Designing a nanobody against RuvC

A phenylalanine on a helix of the target lies between two loops of the starting nanobody, touched by CDR2 and CDR3 alike. The target is the bacterial crossover junction endodeoxyribonuclease RuvC, which cuts Holliday junctions during DNA recombination.

Target sequence: MRILGVDPGTLVTGFGIIDFKDNEISYIASGVIRIPAVNDFSVRLKKIHDDLTAVIKKYKPDEFALETAFYGKNVQSALKIGYARGVSLLTAAQNNLTVREYSPREVKKAVCGKGSSSKQQIQFMISKICAIKTSDLKYDETDALAVAVCHAFKFKSPSSNSKSSNWKEFIEKNPDRVVS

Starting nanobody: QVQLQESGGGLVQAGGSLRLSCAASGRTLSTFVMGWYRQAPGKEREFVATINRRGIRVYADSVKGRFTISRDNAKNTVYLQMNSLKPEDTAVYYCAAARSENAYYLVFFEEEYSYWGQGTQVTVSS

Folding the sequences together gives this model.
Amino acid sequence: MRILGVDPGTLVTGFGIIDFKDNEISYIASGVIRIPAVNDFSVRLKKIHDDLTAVIKKYKPDEFALETAFYGKNVQSALKIGYARGVSLLTAAQNNLTVREYSPREVKKAVCGKGSSSKQQIQFMISKICAIKTSDLKYDETDALAVAVCHAFKFKSPSSNSKSSNWKEFIEKNPDRVVS
Amino acid sequence: QVQLQESGGGLVQAGGSLRLSCAASGRTLSTFVMGWYRQAPGKEREFVATINRRGIRVYADSVKGRFTISRDNAKNTVYLQMNSLKPEDTAVYYCAAARSENAYYLVFFEEEYSYWGQGTQVTVSS
Repeated sequence: MRILGVDPGTLVTGFGIIDFKDNEISYIASGVIRIPAVNDFSVRLKKIHDDLTAVIKKYKPDEFALETAFYGKNVQSALKIGYARGVSLLTAAQNNLTVREYSPREVKKAVCGKGSSSKQQIQFMISKICAIKTSDLKYDETDALAVAVCHAFKFKSPSSNSKSSNWKEFIEKNPDRVVS
Repeated sequence: QVQLQESGGGLVQAGGSLRLSCAASGRTLSTFVMGWYRQAPGKEREFVATINRRGIRVYADSVKGRFTISRDNAKNTVYLQMNSLKPEDTAVYYCAAARSENAYYLVFFEEEYSYWGQGTQVTVSS
């Protein structure tokens, strides 16, 4: 299973790609999408879309994990983060990927054991989990890899369900999977 | 109060295999992160592998692809399968345990492990 993790930001969007197989994580790639410092916000959104599309086509992930930040009282910052998130969701949908979203606290707790971990602690843990040297990676890359790792840690295979020979029994055991 | 006992060490030719076992007593390992460390003569003890409570495994670069850590909570035992052994794998191997409330957390610093076995010698001849 290949996982693309995305950490959207107002100036930089990070991405990280891992493989998860047999309860082991392997590093594939990471990088940053630098958003142009221009006033035309549509040009900035297009950059995110085009670069994420290129990443998806190159690495062909099976899963898309997105970090969703909580917004403060600054409406303009919240809108810009919301637009970057929206472009990421659209890009995933255009490439037939379902997005799973994680809070920053969830990601930190999964990777570092606590929801209040520093960027240095995240970078250290990612370097060990992914077997990569931290000296050449930016925090935006390690933050995006942490999103992918969080997804891998929380992934639950649907095929682990019981082998019910009775459809009625399956419905009773799995009520939230039934479409009425 | 966990006691750890390693076994399965010995002498093996380069390219060979060994399986180390770490049996625990006193408490079940189900709430523990488990690790393997090794110490070659004249060197500091180094990380080999860790396995969290969910069975997610991480390895040192020098052993990845050759070694496999696993756990059997029903037998209260952790294993290290060592394949394609090299003379530089010669060391005393230690099993270690750290209690964790977080099922996903992985432990890389030896200072975080509270319980250690006495070690088992692995010698790889050329």

Numbering runs sequentially along each chain and follows no antibody scheme. The structures here are modeled, so every effect on binding is a prediction and none is a measurement.

That phenylalanine is RuvC Phe153, and the binder's Ile56 and Tyr104 both rest against it. CDR2 also hydrogen bonds to the target stretch from Asp22 to Glu24, while CDR3 covers a helical patch formed by target Phe124, Met125, Lys128 and Ile129. Each variant is made from, and compared with, the best design so far, called the reference.

1. With Phe109Leu, computed binding goes up. This CDR3 position lies against target Phe124 before and after the substitution, and binder Leu106 gains a contact with target Phe153. An aromatic ring thus seems unnecessary at position 109, and the smaller hydrophobic side chain may let the loop settle more comfortably. This variant becomes the reference.

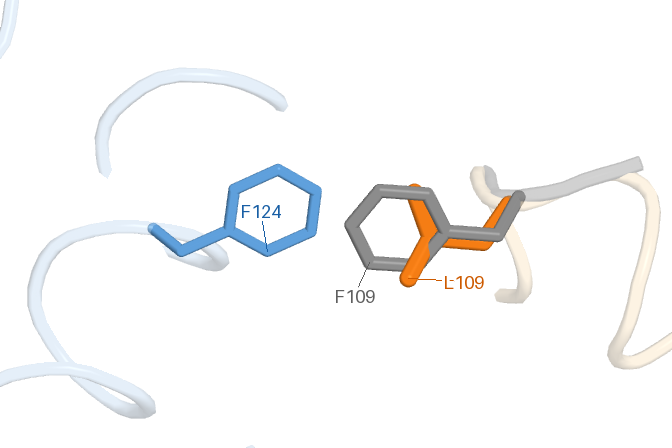
Phe109Leu beside target Phe124, with the old side chain in gray, the new one in orange and the target in blue. These views use one predicted model apiece and draw its polar contacts as dashes; the discussion ignores those that don't recur across predictions.

2. Arg54Ile also sends computed binding up. The CDR2 arginine only grazes target Asn23, Phe153 and Phe155, whereas isoleucine nestles against Phe153, Lys156 and Ser157. Binder Ile56 now reaches target Lys156 and binder Tyr104 hydrogen bonds to the backbone of target Ser157, although binder Leu106 loses its new contact. A compact, uncharged side chain plausibly suits a surface made of a ring and a lysine's carbon chain, and it avoids putting like charges together. The substitution is kept.

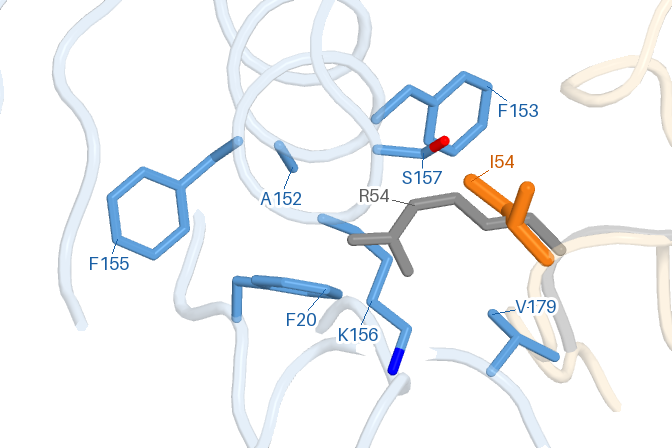
Arg54Ile among target residues including Phe153, Phe155, Lys156 and Ser157.

3. For Phe32Tyr + Ala103Lys + Tyr105Leu + Glu111Lys, computed binding goes up. In CDR3, Ala103 has no lasting contact, but lysine there hydrogen bonds to target Ser157 and the backbone of Pro158. Binder Tyr105 lies against target Cys112, Gly113 and Met125, while its replacement only brushes the first two. Binder positions 32, in CDR1, and 111, in CDR3, make no steady contact in either form. The long reach of Lys103 is a tempting explanation, but no substitution is tested alone, so none can take the credit. All four pass into the new reference.

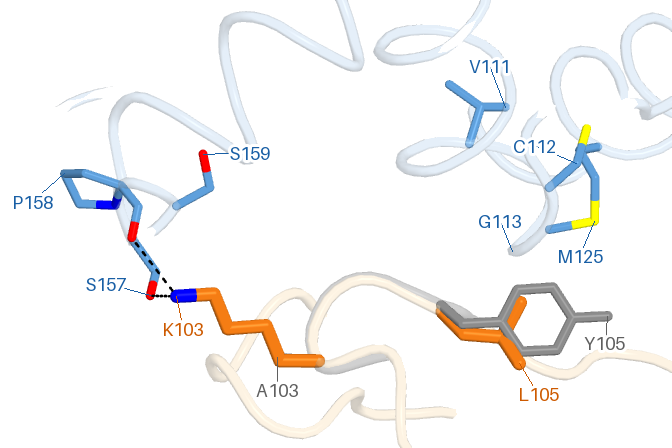
Tyr105Leu and Ala103Lys with target residues including Cys112, Gly113, Met125, Ser157 and Pro158.

4. Ile56Asn + Arg57Lys + Tyr104Arg + Leu105Phe takes computed binding down sharply. The variant cannot be placed reliably on RuvC, so only the old contacts can be read. In the reference, binder Ile56 sits among target Phe20, Asn23, Phe153 and Lys156, and binder Tyr104 meets target Ala110, Phe153, Lys154 and Ser157. Binder Arg57 forms a salt bridge with target Glu24, while binder Leu105 is scarcely engaged. Bringing polar or charged groups to the largely nonpolar surface around Phe153 is a likely cost, though the four effects cannot be separated. The reference stands.

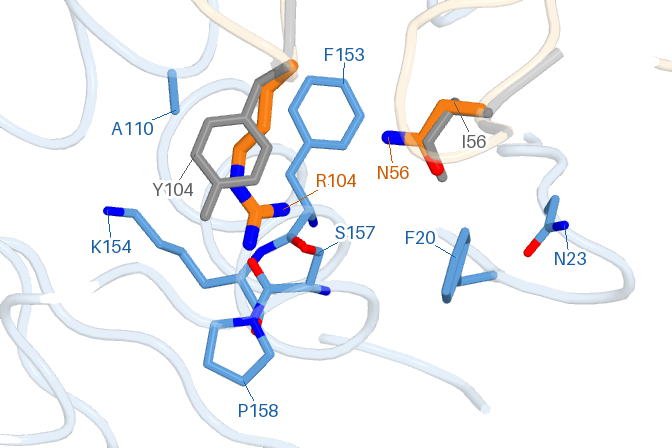
Tyr104Arg and Ile56Asn laid onto the reference pose, near target Phe20, Asn23, Ala110, Phe153 and Lys154.

5. Glu112Asp leaves computed binding about level. Neither acid at this CDR3 position holds a steady contact with RuvC. Shortening the side chain while preserving its charge probably changes little that the target encounters, and the substitution is not kept.

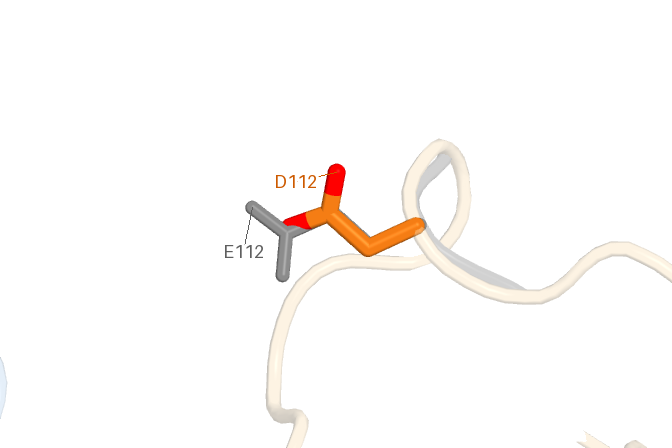
Glu112Asp, with no target residue near enough to be drawn.

6. With Tyr104Phe, computed binding is essentially unchanged. The ring still lies against target Ala110, Phe153 and Lys154, but without the hydroxyl it loses its hydrogen bonds to the backbone of Ser157 and Ser159. Binder Lys103 shifts its backbone partner from target Pro158 to Ser157, and binder Phe108 picks up target Phe124. The ring appears to matter more than the hydroxyl, perhaps because hydrogen bonds to a protein largely replace ones already made to water. The reference retains tyrosine.

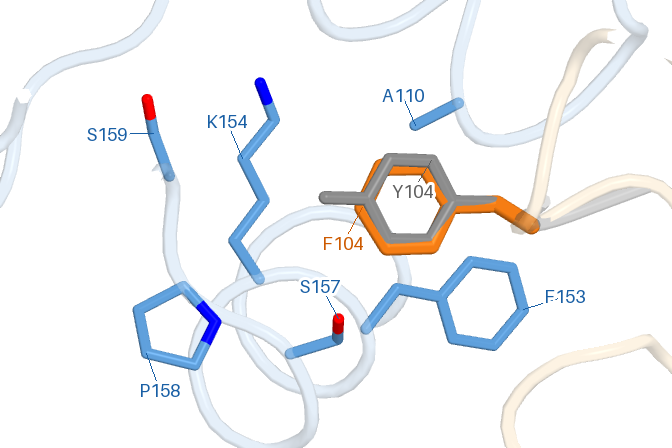
Tyr104Phe with target Ala110, Phe153, Lys154 and Ser157 through Ser159.

7. Arg57His makes little difference to computed binding. Histidine preserves this CDR2 position's hydrogen bonds to the backbone of target Asp22 and Asn23 and still touches Glu24, but the salt bridge disappears. Binder Tyr59 also loses its hydrogen bond to target Glu24, and binder Ile54 and Ile56 give up some packing. The charge pair therefore looks dispensable, at least while the backbone pairing survives. Arginine stays.

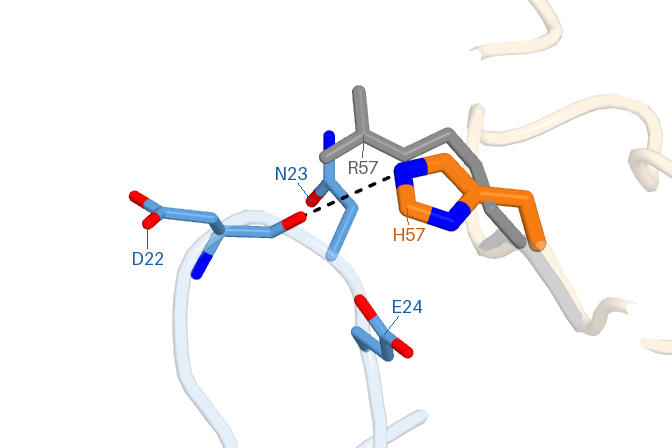
Arg57His alongside target Asp22, Asn23 and Glu24.

8. After Ile56Gln, computed binding goes down steeply. Isoleucine fits against target Phe20, Asn23, Phe153 and Lys156, whereas the glutamine variant yields no trustworthy arrangement of the complex. A polar amide probably pays to shed its water and gets little back from the two target rings. This single substitution shows that position 56 is sensitive, and it suggests that Ile56Asn contributes to the loss in variant 4. The reference keeps isoleucine.

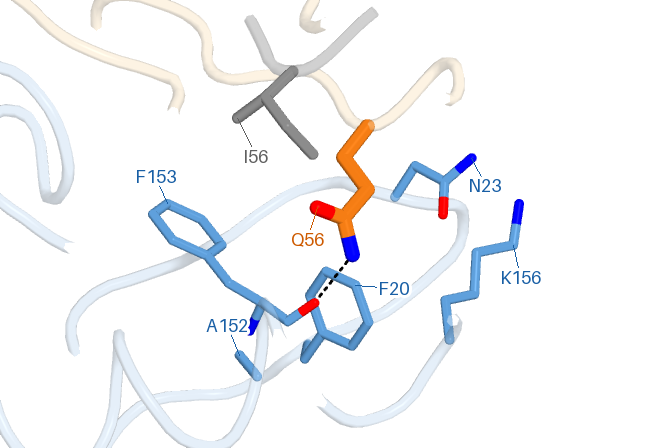
Ile56Gln with target Phe20, Asn23, Ala152, Phe153 and Lys156.

9. Tyr104Ile drives computed binding far down. Isoleucine still touches target Ala110 and Phe153, but it no longer reaches Lys154 or Ser157 and cannot make the tyrosine's hydrogen bonds. Elsewhere, binder Ile54, Ile56 and Lys103 lose interactions with target Phe153, Asn23 and Ser157, respectively, although binder Phe108 gains target Phe124. Since phenylalanine is tolerated here, hydrophobicity alone seems insufficient: a broad, flat ring probably spans the surface in a way that a short, branched chain cannot. The variant is set aside.

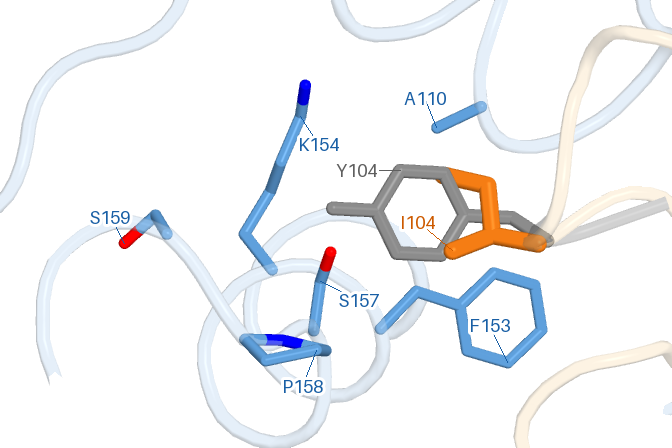
Tyr104Ile with target Ala110, Phe153, Lys154 and Ser157 through Ser159.

10. Ile54Leu + Ile56Leu + Arg57Asn + Tyr104His brings computed binding down by a wide margin. Binder Leu56 keeps the same neighbors as isoleucine, but binder Leu54 retains only target Lys156. Binder Asn57 holds just the backbone pairing with target Asn23. Binder His104 touches target Phe153 and Lys154 while losing Ala110, Ser157 and Ser159. Hydrogen bonds from binder Tyr59 and Lys103 also drop away, though binder Leu105 settles against target Cys112. Several modest-looking substitutions may add up to a poorer fit across both loops, but the blame cannot be apportioned. None is kept.

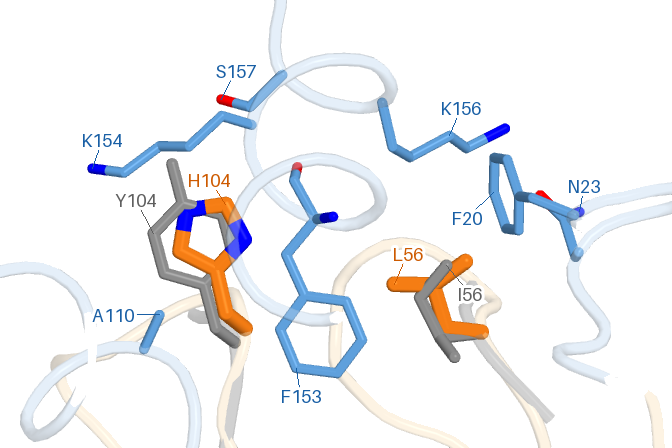
Tyr104His and Ile56Leu among target residues including Phe20, Ala110, Phe153, Lys154 and Lys156.

11. Under Tyr59Arg, computed binding holds roughly steady. The CDR2 tyrosine leans on target Glu24 and hydrogen bonds to it, and arginine replaces these interactions with a salt bridge. Meanwhile, binder Arg57 loses its own salt bridge to that glutamate, and binder Ile56 slips away from target Asn23. The glutamate seems simply to exchange partners, and the reference remains as it is.

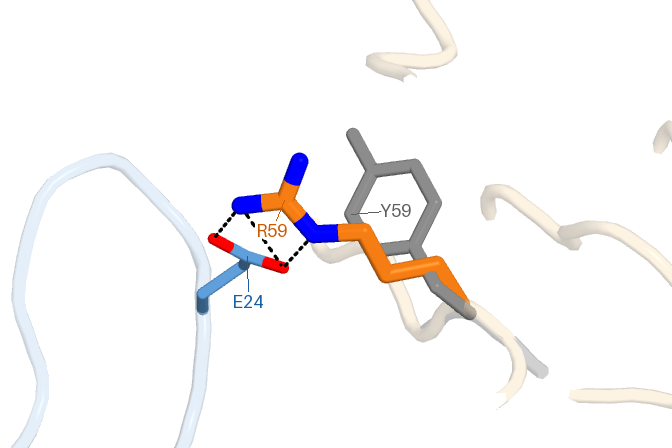
Tyr59Arg next to target Glu24.

12. Asn102Ser barely moves computed binding. The CDR3 asparagine hydrogen bonds to the backbone of target Lys109, which the shorter serine only skims. Binder Leu105 gains target Cys112, while binder Ile56 loses target Asn23, and the hydrogen bonds from binder Tyr59 to target Glu24 and from binder Tyr104 to target Ser159 vanish. These interactions apparently contribute little on balance. Asparagine is retained.

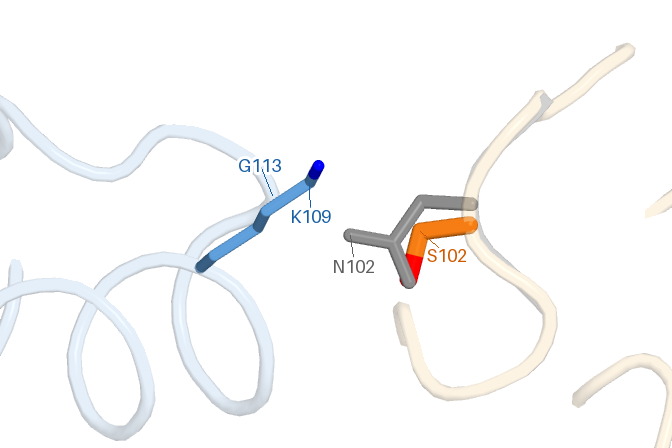
Asn102Ser near target Lys109 and Gly113.

13. With Ser114Asp, computed binding stays about the same. This CDR3 position has no persistent contact before or after, so the added negative charge is probably too far from RuvC to matter. It is not carried forward.

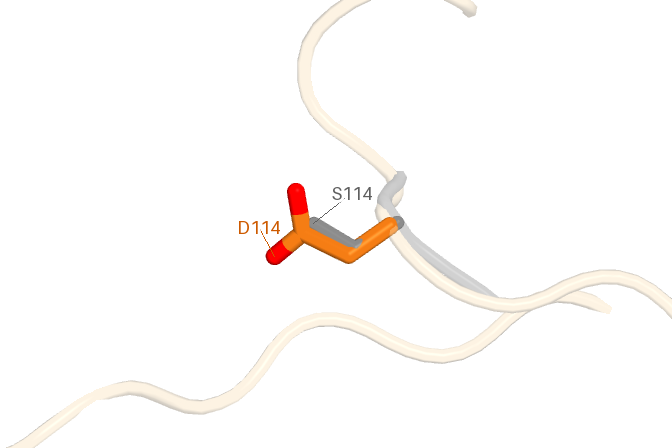
Ser114Asp, with no target residue close enough to appear.

14. Thr28Ser has no clear effect on computed binding. Neither side chain at this CDR1 position engages the target steadily. Binder Tyr104 loses its hydrogen bond to the backbone of target Ser159, again suggesting that this bond is expendable. The reference is unchanged.

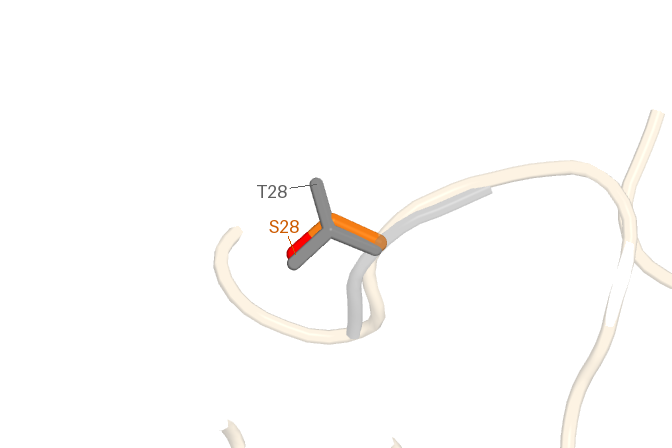
Thr28Ser, with no target residue within drawing range.

15. For Ile54Glu + Leu105Asn + Leu106Met + Phe108Glu, computed binding goes down heavily. No dependable model of the complex emerges, so the new contacts are unknown. In the reference, binder Ile54 and Leu106 both meet target Phe153, Leu106 also touches target Ile129, and binder Phe108 covers target Met125, Lys128 and Ile129. Binder Leu105 makes only glancing contact. Burying carboxylates on these largely nonpolar surfaces would be costly even with lysines nearby, which is a plausible cause, though no substitution is isolated. The variant is dropped.

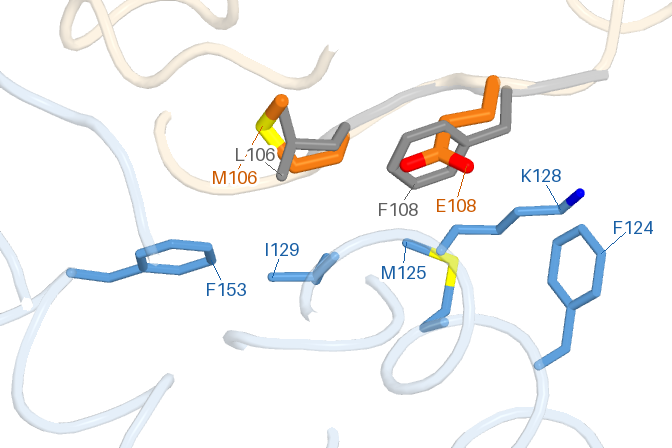
Phe108Glu and Leu106Met laid onto the reference pose, with target Phe124, Met125, Lys128, Ile129 and Phe153.

The best design overall is variant 3, which carries Phe32Tyr + Arg54Ile + Ala103Lys + Tyr105Leu + Phe109Leu + Glu111Lys. Its computed binding is far above that of the start, and its interface is predicted with confidence.

Final nanobody: QVQLQESGGGLVQAGGSLRLSCAASGRTLSTYVMGWYRQAPGKEREFVATINRIGIRVYADSVKGRFTISRDNAKNTVYLQMNSLKPEDTAVYYCAAARSENKYLLVFLEKEYSYWGQGTQVTVSS

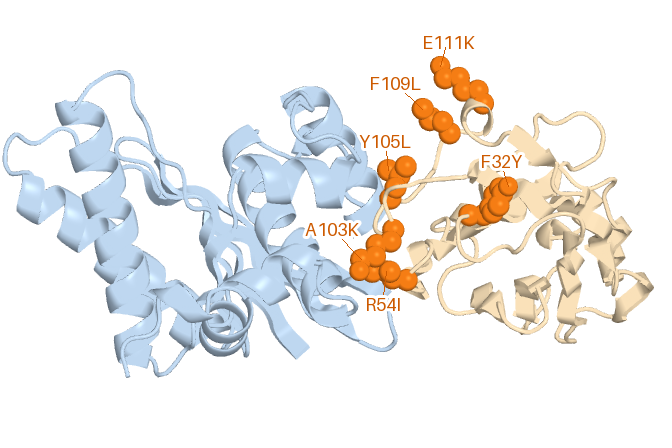
The final complex, with RuvC in pale blue, the nanobody in pale orange and the side chains that differ from the start as orange spheres.

The predictions favor a binder that surrounds target Phe153 with nonpolar side chains from both loops. The clearest preferences are for isoleucine at binder positions 54 and 56 and a tyrosine or phenylalanine ring at 104. Over the target's helical patch from Phe124 to Ile129, the favored design places hydrophobic Val58, Leu106, Phe108 and Leu109, though only position 109 is tested alone, with leucine preferred to phenylalanine.

Among polar contacts, the favored design pairs the backbone of binder Gly55 and Arg57 with target Asn23, and binder Lys103 may help by reaching target Ser157 and Pro158. The predictions tolerate histidine at binder position 57, arginine at 59 and serine at 102, and they show no gain from the single substitutions outside the interface. They argue against a polar amide at 56, a branched aliphatic side chain in place of the ring at 104 and, less certainly, acidic side chains at 54 and 108.